Interviewer: The target is a carrier domain-containing protein from Pseudoalteromonas: MNSAELKSFFSDFLEQRGVEVAEGDIEQYNFVEEGALDSFELLSMILQIESQFGVKVTPSELMDESNAQLGALINTILAK

The starting antibody Fv, numbered sequentially along each chain, is: VH: EVQLLESGGGVVQPGGSLRLSCAASGFTLGDHAMNWVRQAPGRGLEWVSAIKQRSDITYYADSVKGRFTISRDNSKNTLYLQMNSLRAEDTAVYYCAKRSIIVNDEGITEVFDYWGQGTLVTVSS VL: DIVMTQSPLSLPVTPGEPASISCRSSQSLLLGDRFNMLDWYLQKPGQSPQLLIYLASNRDSGVPDRFSGSGSGTDFTLKISRVEAEDVGVYYCMQSYQYPYTFGQGTRLEIK

A model of the two together, with the target as the first chain:
Amino acid sequence: MNSAELKSFFSDFLEQRGVEVAEGDIEQYNFVEEGALDSFELLSMILQIESQFGVKVTPSELMDESNAQLGALINTILAK
Amino acid sequence: EVQLLESGGGVVQPGGSLRLSCAASGFTLGDHAMNWVRQAPGRGLEWVSAIKQRSDITYYADSVKGRFTISRDNSKNTLYLQMNSLRAEDTAVYYCAKRSIIVNDEGITEVFDYWGQGTLVTVSS
Amino acid sequence: DIVMTQSPLSLPVTPGEPASISCRSSQSLLLGDRFNMLDWYLQKPGQSPQLLIYLASNRDSGVPDRFSGSGSGTDFTLKISRVEAEDVGVYYCMQSYQYPYTFGQGTRLEIK
Repeated sequence: MNSAELKSFFSDFLEQRGVEVAEGDIEQYNFVEEGALDSFELLSMILQIESQFGVKVTPSELMDESNAQLGALINTILAK
Repeated sequence: EVQLLESGGGVVQPGGSLRLSCAASGFTLGDHAMNWVRQAPGRGLEWVSAIKQRSDITYYADSVKGRFTISRDNSKNTLYLQMNSLRAEDTAVYYCAKRSIIVNDEGITEVFDYWGQGTLVTVSS
Repeated sequence: DIVMTQSPLSLPVTPGEPASISCRSSQSLLLGDRFNMLDWYLQKPGQSPQLLIYLASNRDSGVPDRFSGSGSGTDFTLKISRVEAEDVGVYYCMQSYQYPYTFGQGTRLEIK
């Protein structure tokens, strides 16, 4: 599991839900400020991260202000 | 403080049309999933329709699909429900309701945290 | 559509006594084997509904601890350990698992 795999995961996840983010912009995308994902989609993200990468992200971690940019969230996942 | 104020209810004949409005204050309406929930006199709650936050994606109960249209005007901070081809079974108090995300270690969900007072729609001949 | 079935539909209770309301769904509300997408609302006489419990067992802010929710999958319960006069109203369970969102029929709690 590496940064590139996680960026690809988040880009694909967002695209499937109608949110397009340029590859160079994915780390800066702030999913809390953008507010495009509903609660079901946020739970699905947690579940898919666990399924694909074997890493548990709690709901509190996902919604923590320090992880709101995907670059920060990716670093949090990589540190686990 | 969050407030939701419905209007546009009234008496209409079967097959008629009405447009309900819900004026929001104390929050930016477009940042939240907005919903219509109805309650027939002496009956239970029935979810009717939703519009997703920050998008034009909409959802409808099967009982109203094709007849009702939910929309919003963010410049007026107002939610709408256009009701066409009304039937007697559409007689109800219609509530405008705001959903908000709740997060804790047990999960993430959205709940109806604020409701308007409701507006009565009566469909009778 | 997910059908939500409440029992009982009418619940007369003596003040100070416990009350229990059952809610059953036509399919599991357990998302990803982890999250029970079931909420409870109270509609007091003449008022709009208000949230009591979310995610099956979590009390909303300001809800007294005499209210508790339990259950998983298809079977859920709301309990009031000691009913007070202010608890009168209609209790609804609601599934937030998928659209269309659906409510139970409601349980009317009354003081006898």

Designer: Every structure and outcome here comes from a predictive model, with nothing measured.

Interviewer: With H: and L: marking the antibody's chains and target residues unprefixed, the first design swaps E to D at position H:106, G to F at H:107, I to F at H:108 and D to Q at H:113. What happens?

Designer: H:I108 sits against S39, L42, L43, P59 and M63, H:G107 grazes P59, and the others make no lasting contact. The design ranks far worse, with no reliable pose. Two new rings may crowd CDR-H3, but no swap can be singled out.

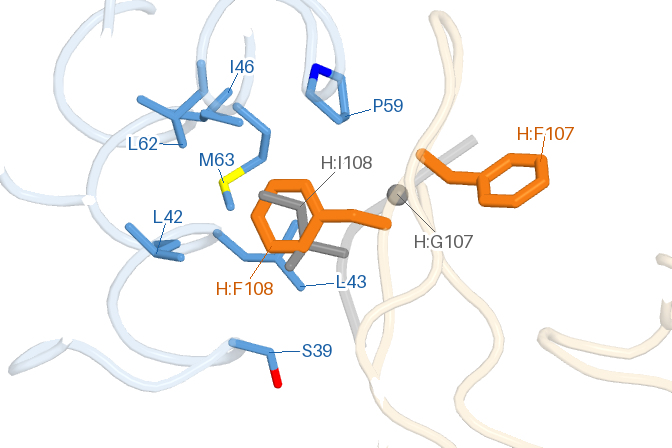
I to F at H:108 and G to F at H:107 near L42, L43, P59 and M63, with old side chains gray, new ones orange and target residues blue. In every panel, a dashed line is a polar contact in that particular model; the text counts only contacts that most of the models share.

Interviewer: What about N to S at position H:104, D to V at H:105, E to R at H:110 and L to Y at L:31?

Designer: H:N104 brushes P59 and S60, H:D105 hydrogen-bonds to S60, H:E110 lies against D38 and bonds to S39, and L:L31 covers F40 and L43. Computed binding drops sharply, and the model cannot place the antibody with confidence. Removing two acidic hydrogen-bond partners could be responsible.

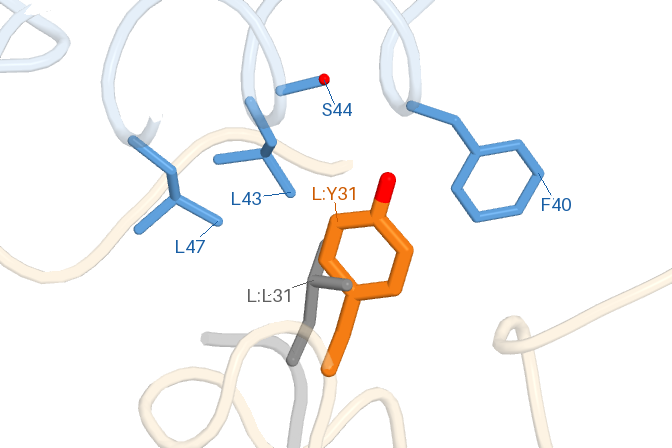
L to Y at L:31, beside F40, L43, S44 and L47.

Interviewer: Suppose L to Y at position L:31 comes with R to T at H:54, T to R at H:109 and Y to F at L:97.

Designer: H:R54 hydrogen-bonds to the backbone of E33 and E34, while H:T109 skims S39 and L:Y97 skims F40. This underperforms in silico. L:Y31 adds L47, but H:T54 makes only glancing contact, and H:K52 trades its A36 backbone bond for a D38 salt bridge. Threonine is probably too short to replace arginine's bonds.

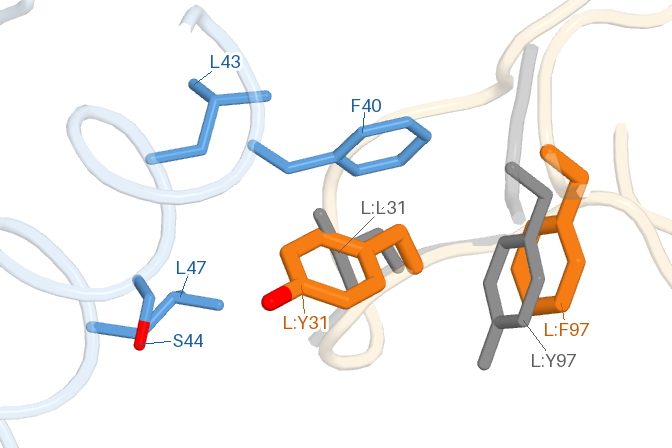
L to Y at L:31 and Y to F at L:97, with F40, L43, S44 and L47.

Interviewer: And N to D at position H:104, I to F at H:108, L to F at L:31 and Y to F at L:97?

Designer: H:I108 and L:L31 both lean on L43, and the other two touch the target lightly. The combination is predicted to weaken binding. H:F108 reaches I46 and L62 but leaves M63, and L:F31 adds S44 and L47. The wider contact doesn't explain the loss, though rings may fit less comfortably than branched chains.

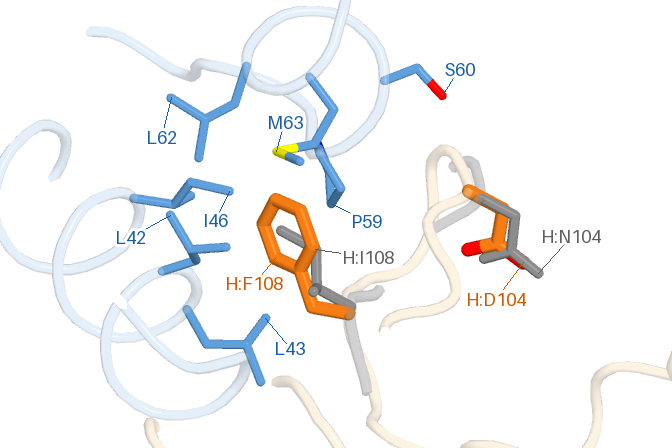
I to F at H:108 and N to D at H:104, with L42, L43, I46, P59, S60, L62 and M63.

Interviewer: How does R to K at position H:54 do alone?

Designer: The arginine bonds to the E33 and E34 backbone and rests on E34 and G35. The ranking is about the same. Lysine preserves all of that, so either long, positive side chain seems to suit this acidic stretch. The starting design remains the current lead.

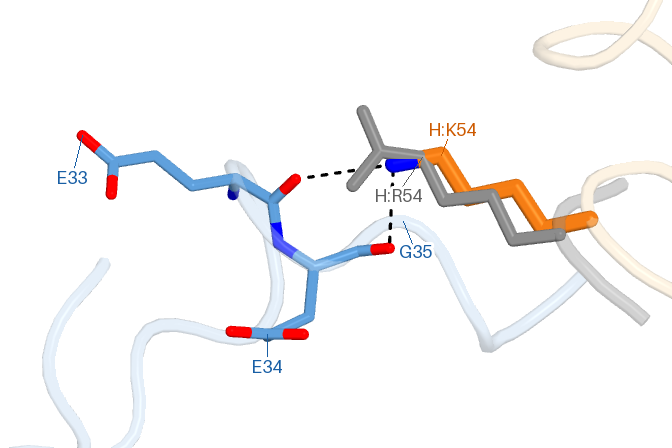
R to K at H:54, next to E33, E34 and G35.

Interviewer: Take D to A at position H:105, T to W at H:109, L to R at L:31 and Y to F at L:97.

Designer: H:D105 bonds to S60, L:L31 covers F40 and L43, and the others only brush the target. These swaps are predicted to destabilize the complex severely, and no dependable pose emerges. Alanine's side chain cannot hydrogen-bond, and arginine brings charge to a greasy patch; either could matter.

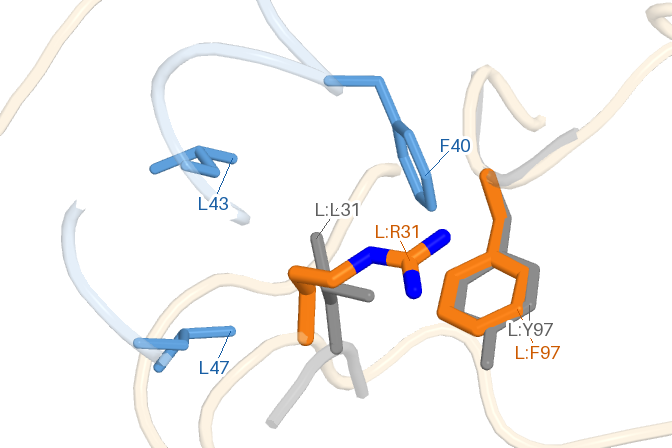
L to R at L:31 and Y to F at L:97, overlaid on the earlier design's pose near F40, L43 and L47.

Interviewer: What of Q to H at position H:53, V to I at H:103, E to Y at H:110 and L to V at L:31?

Designer: H:Q53 bonds to the L37 backbone and touches D38, H:V103 meets P59 and M63, H:E110 holds S39, and L:L31 meets F40 and L43. The design ranks worse, and its placement is uncertain. Several separate parts of the interface change together, so the cause stays open.

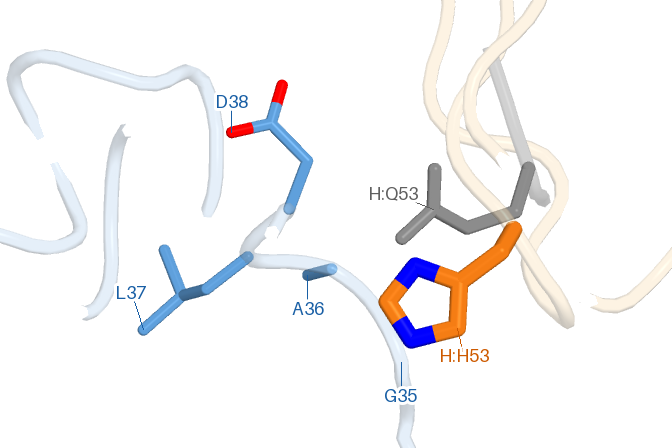
Q to H at H:53, alongside G35, A36, L37 and D38.

Interviewer: Now Q to T at position H:53, L to P at L:31, F to M at L:35 and Y to R at L:97?

Designer: Besides H:Q53's backbone bond, this involves the nonpolar contacts: L:F35 lies on L43, L47 and P59, and L:L31 and L:Y97 border F40. Computed binding goes far down, without a trustworthy pose. Proline might distort CDR-L1, and threonine might fall short of L37.

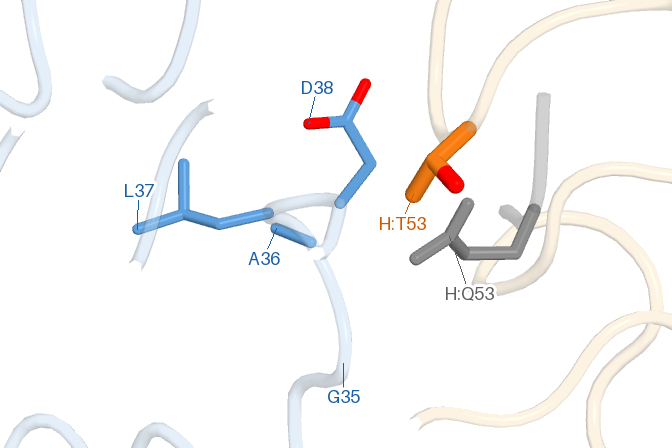
Q to T at H:53, shown with G35, A36, L37 and D38.

Interviewer: What does G to W at position H:107 do?

Designer: The glycine only grazes P59, and the swap leaves computed binding essentially unchanged. Tryptophan also just grazes P59, although H:N104 gains a backbone bond with S60 and L:R34 meets L47. The position apparently has room for bulk without rewarding it.

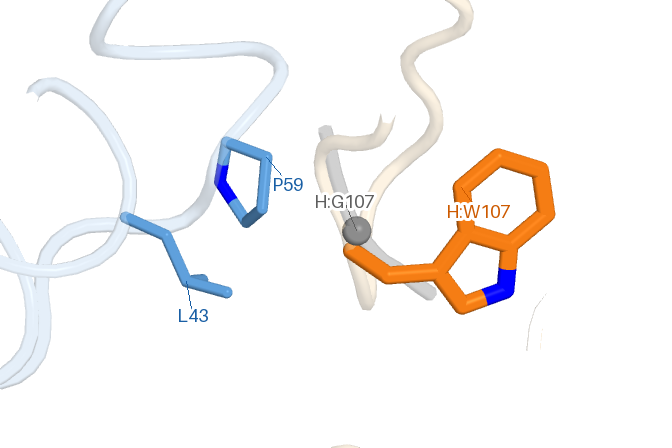
G to W at H:107, near L43 and P59.

Interviewer: And G to Q at position H:107, with E to Y at H:110, L to I at L:31 and G to S at L:32?

Designer: The glycines skim P59 and L47 respectively, H:E110 bonds to S39, and L:L31 sits on F40 and L43. This underperforms badly in silico and yields no convincing pose. Since H:107 accepts even tryptophan, I suspect the other swaps more.

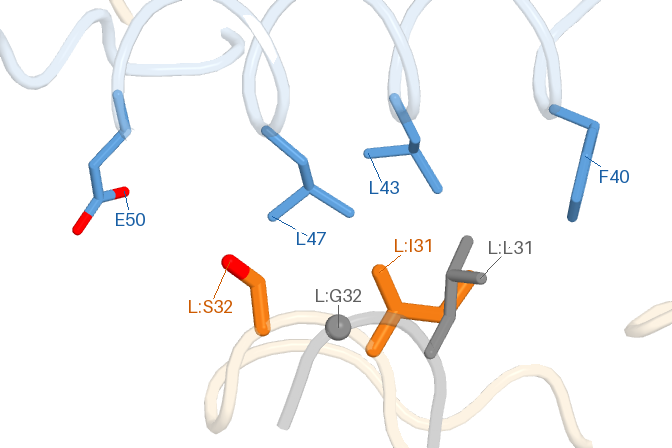
L to I at L:31 and G to S at L:32, superimposed on the earlier design's pose with F40, L43, L47 and E50.

Interviewer: Consider D to G at position H:105, T to E at H:109, G to H at L:32 and F to L at L:35.

Designer: H:D105 bonds to S60 and L:F35 spans L43, L47 and P59, while the others make slight contact. The prediction is weaker binding. The S60 bond disappears, L:L35 retains only L43, and L:M37 leaves L43. L:H32 now lies against L43 and L47, which seemingly doesn't compensate.

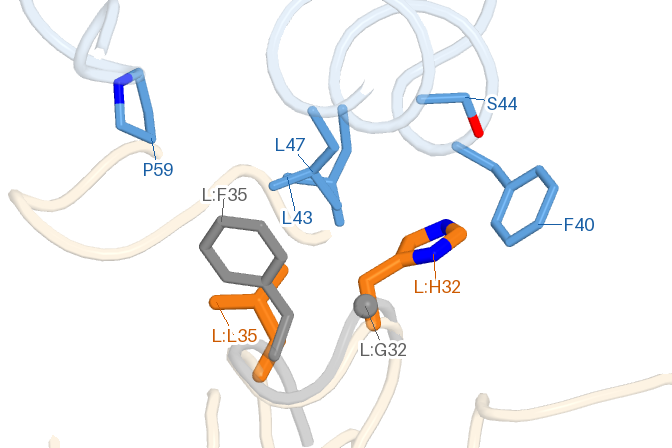
F to L at L:35 and G to H at L:32, with F40, L43, L47 and P59.

Interviewer: How about K to R at position H:52?

Designer: The lysine bonds to the A36 backbone, touches D38 and forms a salt bridge with E41. The design ranks level with the current lead, which is still the start. Arginine keeps those contacts and adds a D38 salt bridge, while L:L31 reaches L47. An extra ion pair may gain little where it competes with water.

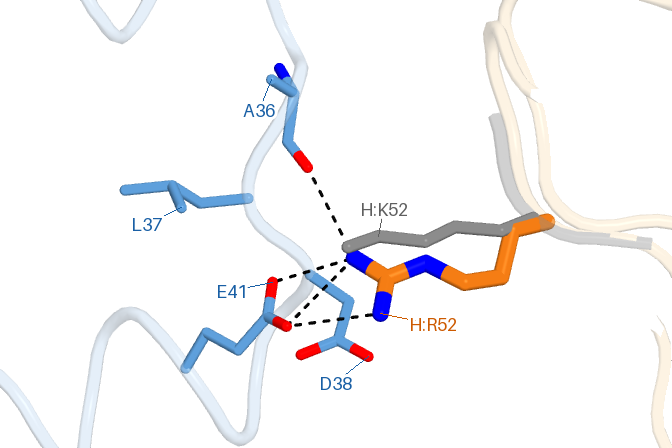
K to R at H:52, beside A36, L37, D38 and E41.

Interviewer: What comes of Q to R at position H:53, R to K at H:54, S to T at H:55 and G to F at H:107?

Designer: H:Q53 and H:R54 bond to the target's backbone at L37, E33 and E34, H:S55 has no steady partner, and H:G107 grazes P59. This outperforms in silico and becomes the current lead.

H:R53 keeps the L37 bond and meets G35, H:K54 keeps the E33 bond, H:T55 settles on A36, and H:F107 brushes L43 and P59. Elsewhere, H:E110 trades a backbone bond to S39 for a side-chain one, L:L31 gains L47, H:V103 leaves M63 and L:M37 leaves L43. Added positive charge facing an acidic surface plausibly helps, but the credit belongs to the group.

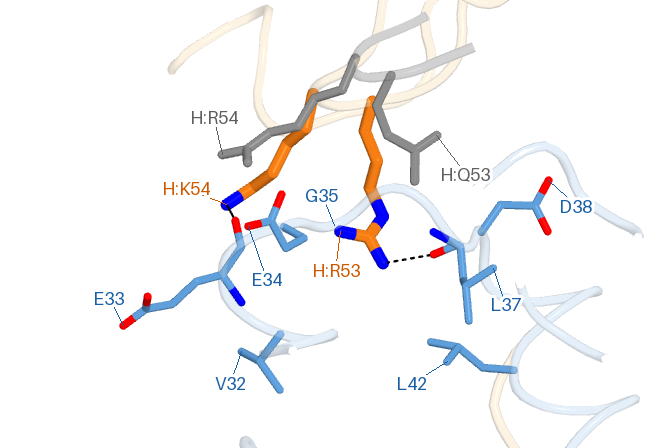
Q to R at H:53 and R to K at H:54, with V32, E33, E34, G35, L37 and D38.

Interviewer: On that background, what about M to Y at position L:37?

Designer: The methionine now touches F40. The swap is predicted to stabilize the complex, so it joins the current lead. Tyrosine covers both F40 and L43, and L:Y97 closes on F40 too. H:E110 regains its backbone bond to S39, and H:R53 shifts its bond from L37 to V32. A rigid ring likely supports this nonpolar patch better than flexible methionine.

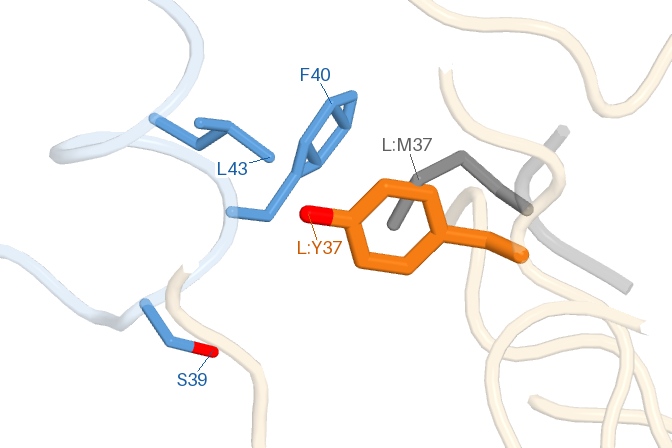
M to Y at L:37, next to S39, F40 and L43.

Interviewer: And T to V at position H:109?

Designer: Threonine only skims S39. Computed binding holds roughly steady, and the swap isn't kept. Valine, similar in shape, skims S39 too, while L:Y37 loses L43. The hydroxyl appears dispensable.

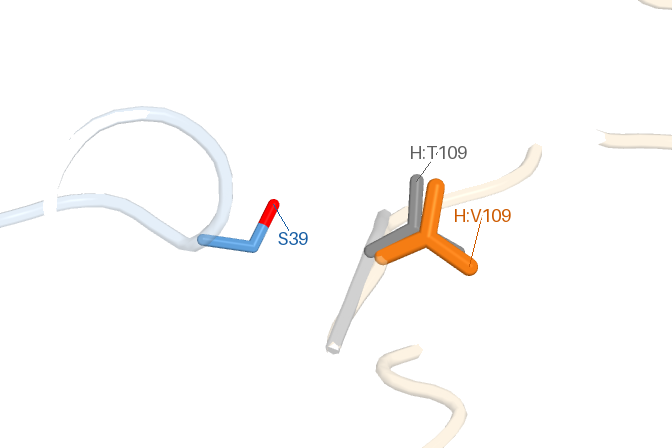
T to V at H:109, near S39.

Interviewer: What about L to V at position L:29?

Designer: That leucine has no regular contact with the target. The ranking hardly moves, and the current lead stands. Valine makes no steady contact either, and the loop presumably tolerates the smaller side chain.

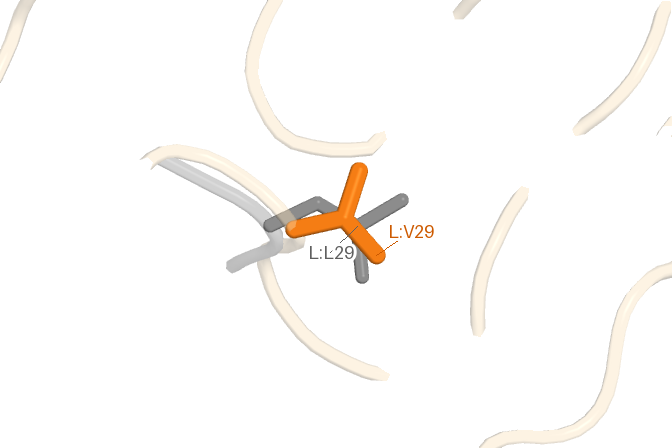
L to V at L:29, with no target residue close enough to show.

Interviewer: Suppose T to V at position H:109 accompanies G to N at H:30, H to Y at H:32 and D to F at L:60.

Designer: Only H:T109 touches the target, lightly, at S39. This ranks better, and all four swaps enter the current lead. The new side chains add no direct contact, though H:K54 gains a salt bridge with E33 and L:Y37 loses L43. The valine was neutral alone, so the others may act indirectly, through loop shape or reduced negative charge. The contacts don't settle it.

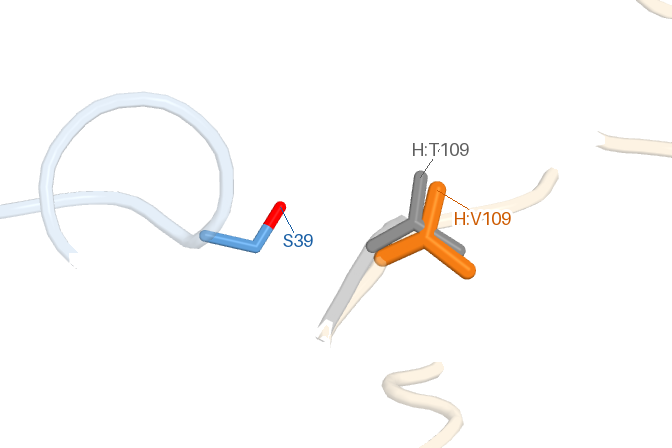
T to V at H:109, shown beside S39.

Interviewer: What happens with K to R at position H:54, V to Q at H:103, L to V at L:31 and F to W at L:35?

Designer: H:K54 pairs with E33, H:V103 rests on P59 and M63, L:L31 spans F40, L43 and L47, and L:F35 covers L43 and L47. The design is predicted to weaken binding greatly, so the current lead stays.

H:Q103 retains only M63 and L:V31 only F40, while L:W35 keeps the same partners. H:R54 bonds to E33's backbone without the salt bridge, and H:R53's bond to V32 and H:E110's side-chain bond to S39 go. Arginine and lysine were interchangeable earlier, so thinner nonpolar packing seems the likelier cause.

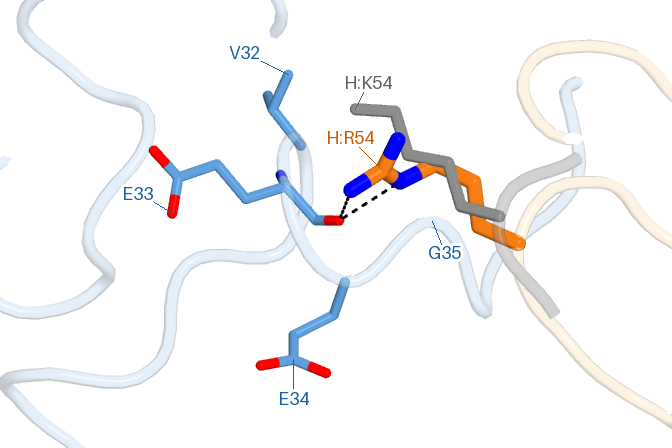
K to R at H:54, with V32, E33, E34 and G35.

Interviewer: Which design is best overall?

Designer: The one combining the H:53, H:54, H:55 and H:107 swaps, L:Y37, and the H:30, H:32, H:109 and L:60 swaps. It ranks far better than the start, with a confidently predicted interface: VH: EVQLLESGGGVVQPGGSLRLSCAASGFTLNDYAMNWVRQAPGRGLEWVSAIKRKTDITYYADSVKGRFTISRDNSKNTLYLQMNSLRAEDTAVYYCAKRSIIVNDEFIVEVFDYWGQGTLVTVSS VL: DIVMTQSPLSLPVTPGEPASISCRSSQSLLLGDRFNYLDWYLQKPGQSPQLLIYLASNRFSGVPDRFSGSGSGTDFTLKISRVEAEDVGVYYCMQSYQYPYTFGQGTRLEIK

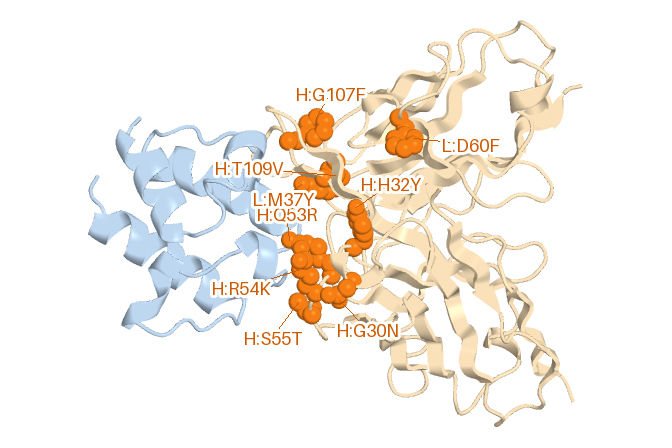
The whole final complex, with the target pale blue, the binder pale orange and side chains that differ from the start as orange spheres.

Interviewer: So what does this target want from a binder?

Designer: The predictions favor long, positive side chains at H:52 through H:54, pairing with E41 and E33 and bonding to the nearby backbone. They favor branched nonpolar residues at H:103 and H:108, against P59, M63 and, for H:108, L42 and L43. Around F40, L43 and L47, they favor leucine at L:31 and aromatic rings at L:35, L:37 and L:97, with tyrosine at L:37 the one gain traced to a single swap. H:D105 and H:E110 supply hydrogen bonds to S60 and S39.

They argue against shortening H:54 to threonine, enlarging H:108, or replacing H:D105, H:E110, L:L31 or L:F35, although each warning comes from combined swaps. Extra contact alone doesn't reliably improve predicted binding.